# Side-chain replacements in a minibinder against a MarR family transcriptional regulator

The binder covers a largely helical surface of its target, a MarR family transcriptional regulator from the Bacteroidota/Chlorobiota group. This surface, which also takes in the N terminus and nearby loops, presents leucines, methionines and a tyrosine among charged and polar groups. The 66-residue minibinder meets it with two helices, the second supplying most of the contact.

Target sequence: MKTLKPQDILILLKLITYKDATFVIKNISSALKISQSEISESLERCKNSGLIDSTKKKVMRLALEELLVHGIKYVFPVTPGERVRGVPTAHSVSPMKELIVYNNDDIFVWPHPKGTVRGSAITPLYRTVPEVVQSDEELHQLLAIVDCIRLGKRREVELATEELKKRLAYE

Starting binder sequence: LEEIRAYRRRFIRRVREHNRRIDEAGGGAAEARATEALRQWLLENMIPDLKVMARLQELEEEARRQ

A model of the two together, with the target as the first chain:
Amino acid sequence: MKTLKPQDILILLKLITYKDATFVIKNISSALKISQSEISESLERCKNSGLIDSTKKKVMRLALEELLVHGIKYVFPVTPGERVRGVPTAHSVSPMKELIVYNNDDIFVWPHPKGTVRGSAITPLYRTVPEVVQSDEELHQLLAIVDCIRLGKRREVELATEELKKRLAYE
Amino acid sequence: LEEIRAYRRRFIRRVREHNRRIDEAGGGAAEARATEALRQWLLENMIPDLKVMARLQELEEEARRQ
């Protein structure tokens, strides 16, 4: 994990949303507001970790699932912070919102000055996440599922894991 | 190939053992120690396991092309 960075997960999940393996680094950079240089470095780290293939076009979904299910909660942990305005995450976003019964006071957000939801602050995997998910519902849902795993107790992690596996189903 | 699957089964068993120790700790300092033990073990073993998972996927896809 010392060679992986939290944004590597964001980038891999964005690649999952492309369905086909066809992408150009410039388009990923524009979509995520991450420099082309950092995208390139991230893909190299992912390759060296087994998370993407040698061509850097095929996400190794079984490896990604393993990292997210068993690793991320402990390697990139998160603790809810102050109540702030932001963009909802975790069980405050579909599909987890419909699967986990939580109090109305258990709202989680990524801080964002133009956010419309108040909740406990969650550090996103990368600083641009609250902005870029507004035009990418599939990515937003994937990141929220991952945040449920990062935040949840045993039962919430199990439910989020089941949903994650459906979203990552490999061919 | 069975060697690769056996490695993954051992990895998962170790994760489950660590999680059991965390659950049995009952909170406080004991839970914190058990959680840190899992974190340290993952720092040493996660990336090797990811490479095994990637290799398994490659082998399964190769078999299907046959």

All structures and changes in binding described here are computed from modelled interfaces, not measured. Each candidate carries one replacement and is compared with the parent sequence, meaning the best design up to that point.

## 1. Arginine in place of Phe11

Phe11, in the binder's first helix, only grazes target Glu66. If arginine is tested here, it is predicted to come out far behind the parent sequence. No reliable binding arrangement emerges. So marginal a contact does not explain the loss, and the ring may instead support the binder's own fold.

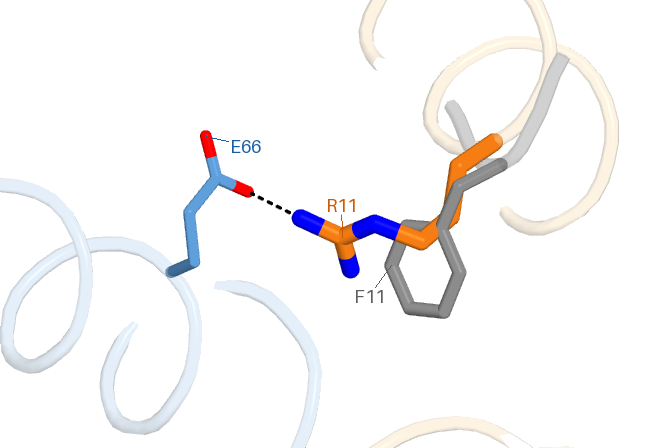
Arginine in place of Phe11 near target Glu66, with the old side chain gray, the new one orange and the target's residues blue. Each close-up shows one of several predicted models, with close polar atoms joined by dashes; only those that persist from model to model count as bonds in the text.

## 2. Threonine in place of Lys51

Lys51, in the binder's second helix, rests against target Ser49. The model estimates that threonine diminishes binding. The new side chain scarcely reaches Ser49, suggesting that a short, branched residue covers this spot less well.

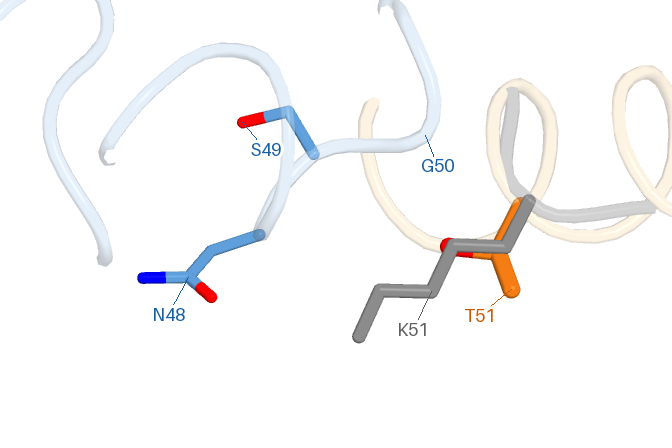
Threonine in place of Lys51, with target Asn48, Ser49 and Gly50.

## 3. Leucine in place of Phe11

This candidate puts an aliphatic side chain where binder Phe11 brushes target Glu66. Compared with the parent sequence, leucine produces much looser predicted binding. The complex again cannot be modelled with confidence. Hydrophobicity alone appears insufficient, and the size or flat shape of the ring may be what both leucine and arginine lack.

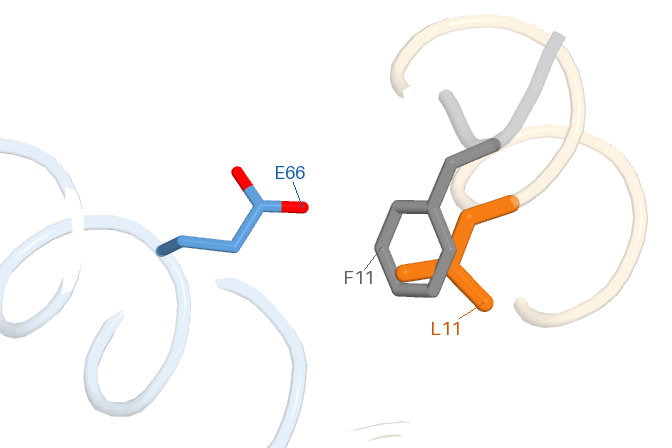
Leucine in place of Phe11, with target Glu66.

## 4. Isoleucine in place of Ala54

Binder Ala54, in the second helix, lies against target Gly50 and Met60. Isoleucine leaves the modelled hold on the target far looser than that of the parent sequence. The binder finds no well-defined placement, probably because the close approach to these loop residues leaves no room for a bulky branch.

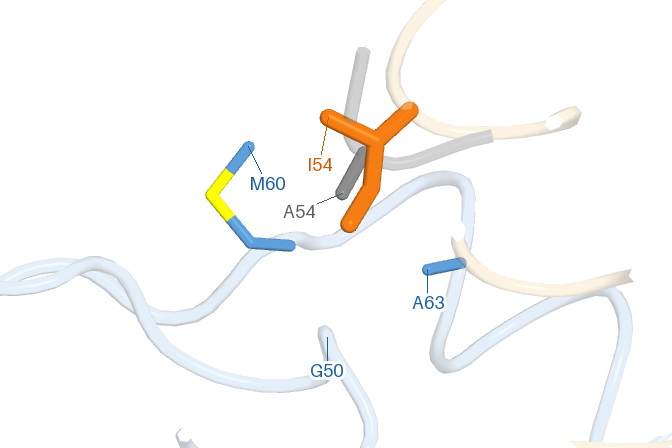
Isoleucine in place of Ala54, with target Gly50, Met60 and Ala63.

## 5. Arginine in place of Asp49

Asp49, in the binder's second helix, touches target Glu66, bringing like charges together. For the binder carrying arginine, predicted association is disfavored relative to the parent sequence.

Arg49 does form a salt bridge with Glu66, while binder Arg8 gains a hydrogen bond and packing with target His70, and binder Phe11 reaches target Tyr74. However, binder Ile12 leaves His70, and Tyr74 loses its hydrogen bond with binder Asn19 and its contact with binder Thr35. This rearrangement may cost more than the charge pair returns.

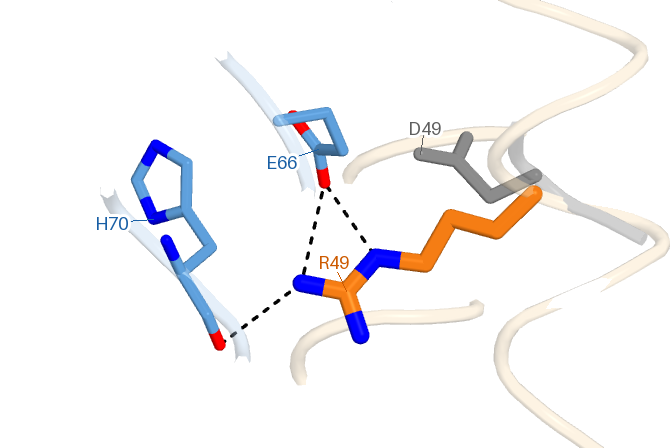
Arginine in place of Asp49, with target Glu66 and His70.

## 6. Valine in place of Ile47

Binder Ile47, in the second helix, contacts target Ser49. If the smaller valine is tested, it is expected to come out about level with the parent sequence. Val47 keeps that contact and also meets target Met1, so either branched hydrophobic residue seems adequate. The replacement is not carried forward.

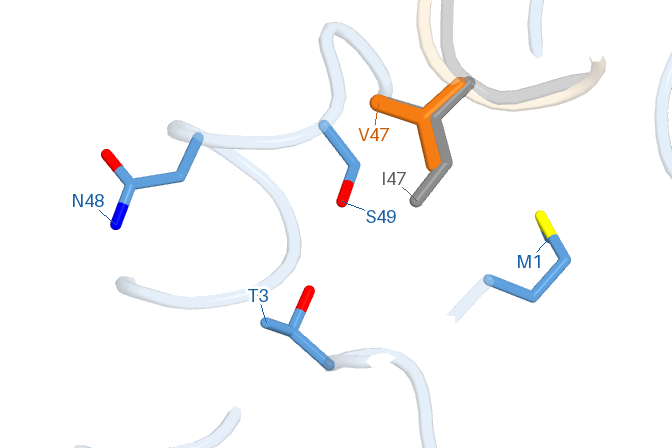
Valine in place of Ile47, with target Met1, Thr3, Asn48 and Ser49.

## 7. Lysine in place of Met46

From the second helix, binder Met46 nestles among target Met1, Glu66 and Leu67. The model estimates that lysine greatly diminishes binding, and it yields no dependable structure for the complex. Although Glu66 offers an opposite charge, the site is substantially nonpolar, and stripping water from a charged amine there is likely to be costly.

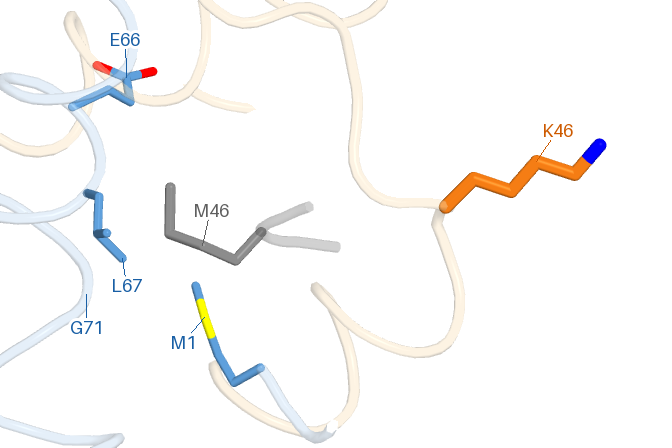
Lysine in place of Met46, laid onto the earlier design's pose, with target Met1, Glu66, Leu67 and Gly71.

## 8. Methionine in place of Glu60

Binder Glu60, late in the second helix, has no persistent contact with the target. Methionine here produces much looser computed binding than the parent sequence shows.

The new side chain reaches target Tyr170. Binder Phe11 and Val15 now meet target Tyr74, and binder Arg39 meets target Val75. As in candidate 5, binder Ile12 parts from target His70, and binder Asn19 and Thr35 lose their interactions with Tyr74. These distant changes suggest an unfavorable shift in how the binder sits, though they do not reveal its cause.

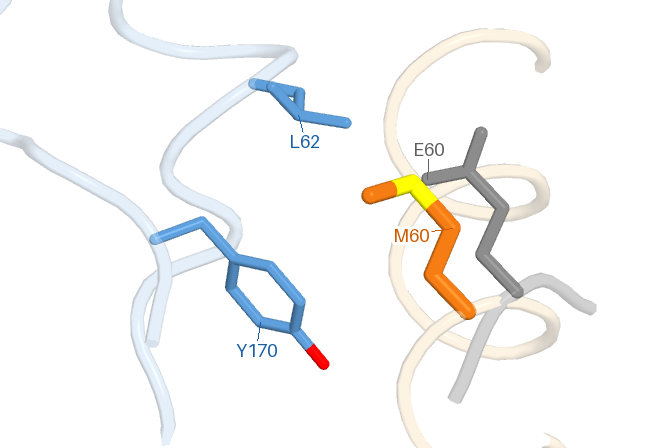
Methionine in place of Glu60, with target Leu62 and Tyr170.

## 9. Lysine in place of Glu61

Binder Glu61, near the end of the second helix, forms a salt bridge with target Lys58. Lysine leaves the predicted hold far looser than in the parent sequence. The bound arrangement becomes uncertain, plausibly because an attraction has turned into repulsion between lysines.

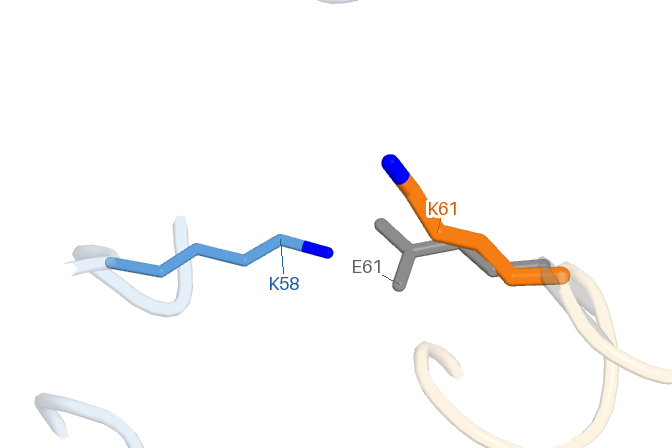
Lysine in place of Glu61, with target Lys58.

## 10. Phenylalanine in place of Arg39

Arg39, in the binder's second helix, leans on target Tyr74. With phenylalanine, modelled association is strongly disfavored relative to the parent sequence. Phe39 still contacts Tyr74, and binder Arg8 gains a salt bridge with target Glu65, so the contacts do not account for the loss.

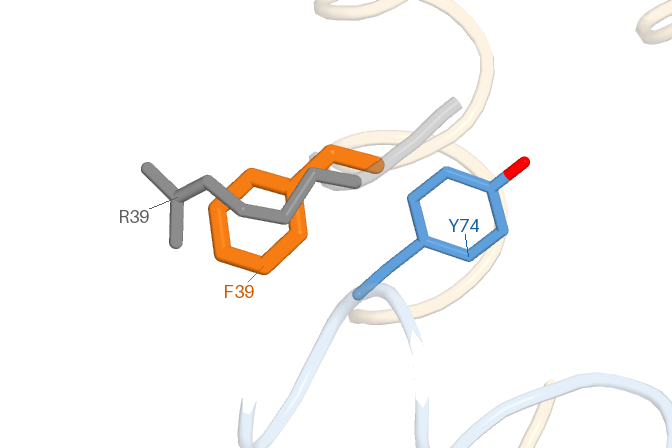
Phenylalanine in place of Arg39, with target Tyr74.

## 11. Glutamine in place of Lys51

A neutral amide takes over from binder Lys51, which lies against target Ser49. If this candidate is tested, it is predicted to fall behind the parent sequence. Gln51 retains the contact and hydrogen-bonds to the backbone of target Asn48, while binder Met46 loses touch with target Glu66. The hydrogen bond may not make up for giving up lysine's longer hydrocarbon stem.

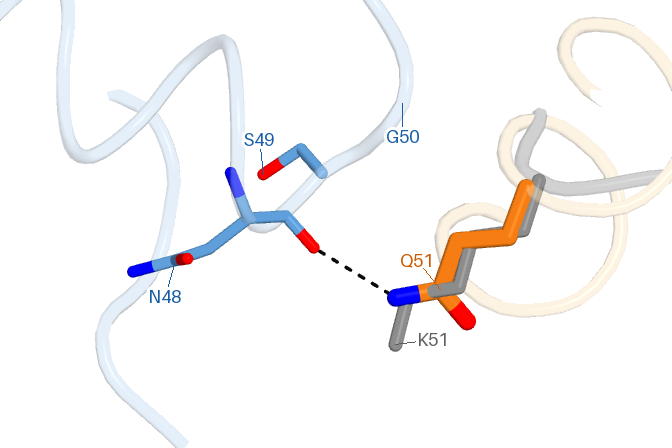
Glutamine in place of Lys51, with target Asn48, Ser49 and Gly50.

## 12. Lysine in place of Asn19

Asn19, in the binder's first helix, hydrogen-bonds to target Tyr74. The model estimates that lysine greatly boosts binding. Lys19 lies against the tyrosine instead, and its long, flexible chain may suit the aromatic surface better than a short amide does. This candidate becomes the parent sequence.

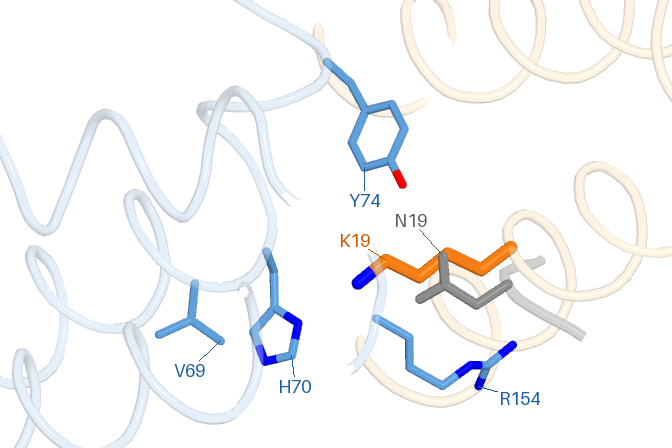
Lysine in place of Asn19, with target Val69, His70, Tyr74 and Arg154.

## 13. Leucine in place of Ile12

Binder Ile12, in the first helix, sits against target His70. Compared with the new parent sequence, leucine produces roughly equivalent predicted binding. Leu12 preserves the contact, suggesting that nonpolar bulk matters more here than the position of the branch. Ile12 is retained.

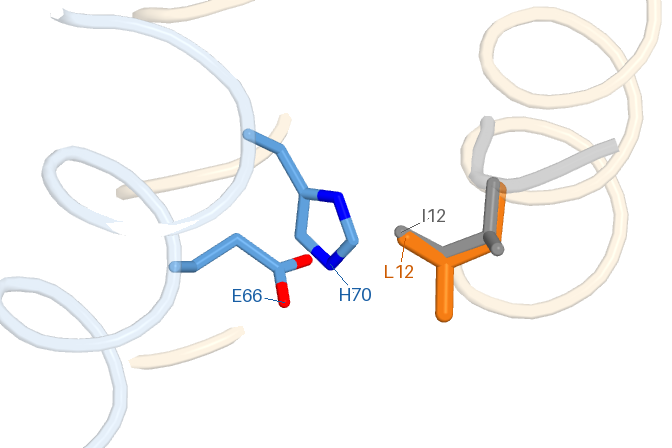
Leucine in place of Ile12, with target Glu66 and His70.

## 14. Lysine in place of Ile12

This replacement introduces a charge where binder Ile12 meets target His70. Lysine leaves the computed hold looser than that of the parent sequence. Lys12 makes no lasting contact with the target, perhaps because its charged tip prefers water, whereas isoleucine and leucine both settle against the histidine.

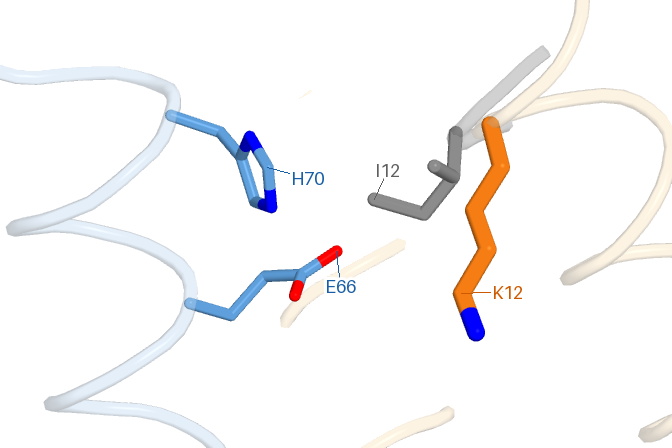
Lysine in place of Ile12, with target Glu66 and His70.

## 15. Tyrosine in place of Asp49

Binder Asp49 still lies against the similarly charged target Glu66. For the binder carrying tyrosine, predicted association is favored over the parent sequence.

Tyr49 both rests on Glu66 and hydrogen-bonds to it. Binder Met46 exchanges its Glu66 contact for target His70, and binder Leu56 reaches target Leu62. Removing repulsion is probably only part of the explanation, since arginine also removes it, albeit in the earlier parent. Tyrosine seems to satisfy the glutamate without unsettling the first helix. This candidate, with Lys19 and Tyr49, becomes the parent sequence.

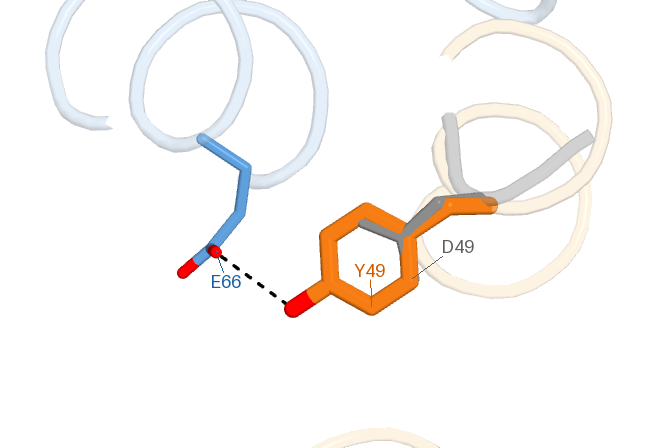
Tyrosine in place of Asp49, with target Glu66.

## 16. Isoleucine in place of Leu50

Binder Leu50, in the second helix, fits among target Leu51, Ala63, Glu66 and Leu67. If isoleucine is tested, it is expected to finish about even with the parent sequence. Ile50 keeps the nonpolar partners but not Glu66. Binder Glu58 gains contact with target Met60, while binder Met46 and Met53 separate from target His70 and Ala63, respectively. The preserved hydrophobic contacts may explain the tolerance, and Leu50 stays.

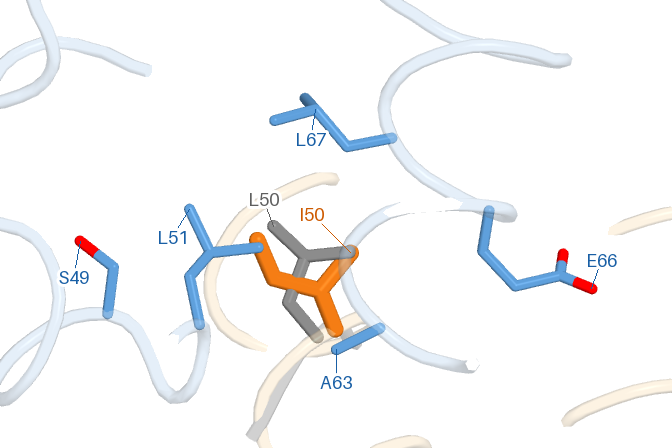
Isoleucine in place of Leu50, with target Ser49, Leu51, Ala63, Glu66 and Leu67.

## 17. Leucine in place of Lys51

In the current parent sequence, binder Lys51 touches target Ser49 and hydrogen-bonds to the backbone of target Asn48. The model estimates that leucine leaves binding essentially unchanged. Leu51 gives up the hydrogen bond but covers target Ser49 and Gly50, and binder Gln57 loses a contact with target Tyr170. Taken with threonine and glutamine in the starting design, this suggests that nonpolar reach matters more than charge. Lys51 is kept.

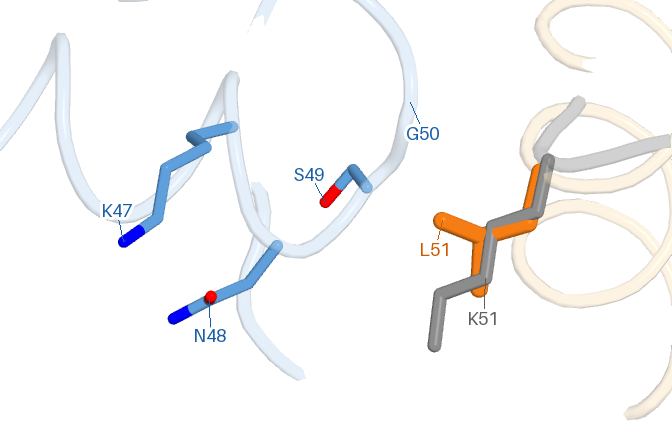
Leucine in place of Lys51, with target Lys47, Asn48, Ser49 and Gly50.

## 18. Alanine in place of Asp23

Asp23, in the binder's first helix, forms a salt bridge with target Arg154. Alanine produces modelled binding comparable to that of the parent sequence. Ala23 has no stable partner on the target, so the bridge appears to add little, as is common for ion pairs competing with water. The parent sequence is unchanged.

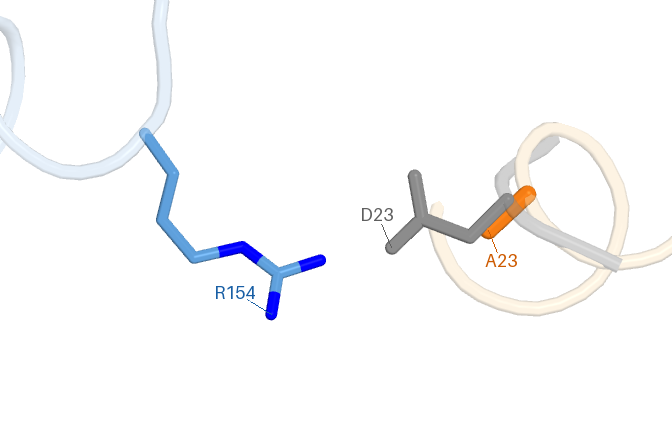
Alanine in place of Asp23, with target Arg154.

## 19. Methionine in place of Arg8

Binder Arg8, in the first helix, makes a salt bridge with target Glu66. Methionine leaves the predicted hold looser than in the parent sequence. Met8 does not consistently engage the target, and binder Met46, Leu56 and Gln57 lose contact with target His70, Leu62 and Tyr170, respectively. This bridge may therefore help position the wider interface, and Arg8 is retained.

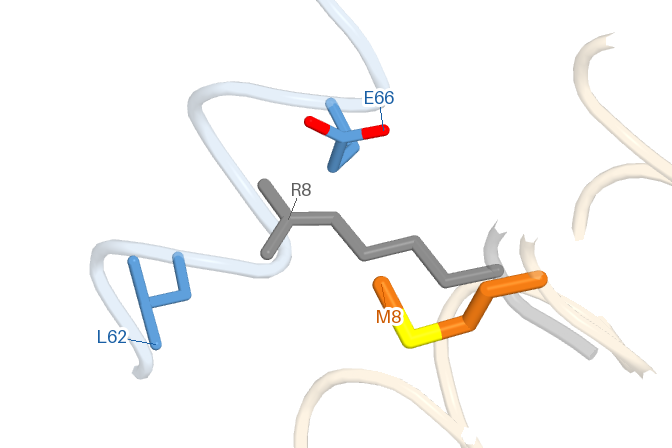
Methionine in place of Arg8, with target Leu62 and Glu66.

## Final design and the preferences of the target

The best design overall is candidate 15, with lysine in place of Asn19 and tyrosine in place of Asp49. Its predicted binding is far better than that of the starting design, and its interface is modelled with confidence.

Final binder sequence: LEEIRAYRRRFIRRVREHKRRIDEAGGGAAEARATEALRQWLLENMIPYLKVMARLQELEEEARRQ

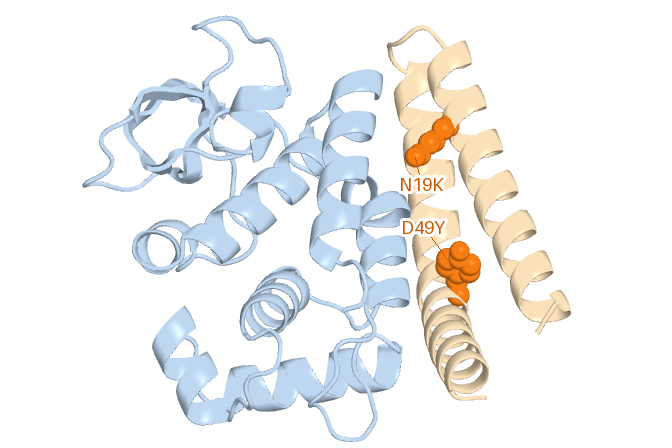
The whole final complex, with the target pale blue, the binder pale orange and the replaced side chains, Lys19 and Tyr49, as orange spheres.

The predictions favor a nonpolar center on the binder's second helix, with methionine at 46, leucine or isoleucine at 50, isoleucine or valine at 47, and the small alanine at 54. Binder position 51 accepts lysine or leucine. Target His70 is best met by a hydrophobic residue at binder position 12, and target Tyr74 by lysine rather than asparagine at 19. Binder Thr35, Leu38 and Leu42 also contact that tyrosine, and binder Gln57 hydrogen-bonds to the backbone of target Arg61 and Leu62, but these positions are untested.

Among polar interactions, the predictions favor binder Arg8 and Tyr49 at target Glu66, and binder Glu61 opposite target Lys58, whereas the salt bridge from binder Asp23 appears dispensable. They also favor keeping binder Phe11, Arg39 and Glu60, whose importance is not evident from their contacts alone. The binder changes they disfavor include lysine at 12, 46 or 61, arginine at 49, threonine or glutamine at 51, and a bulky branch at 54.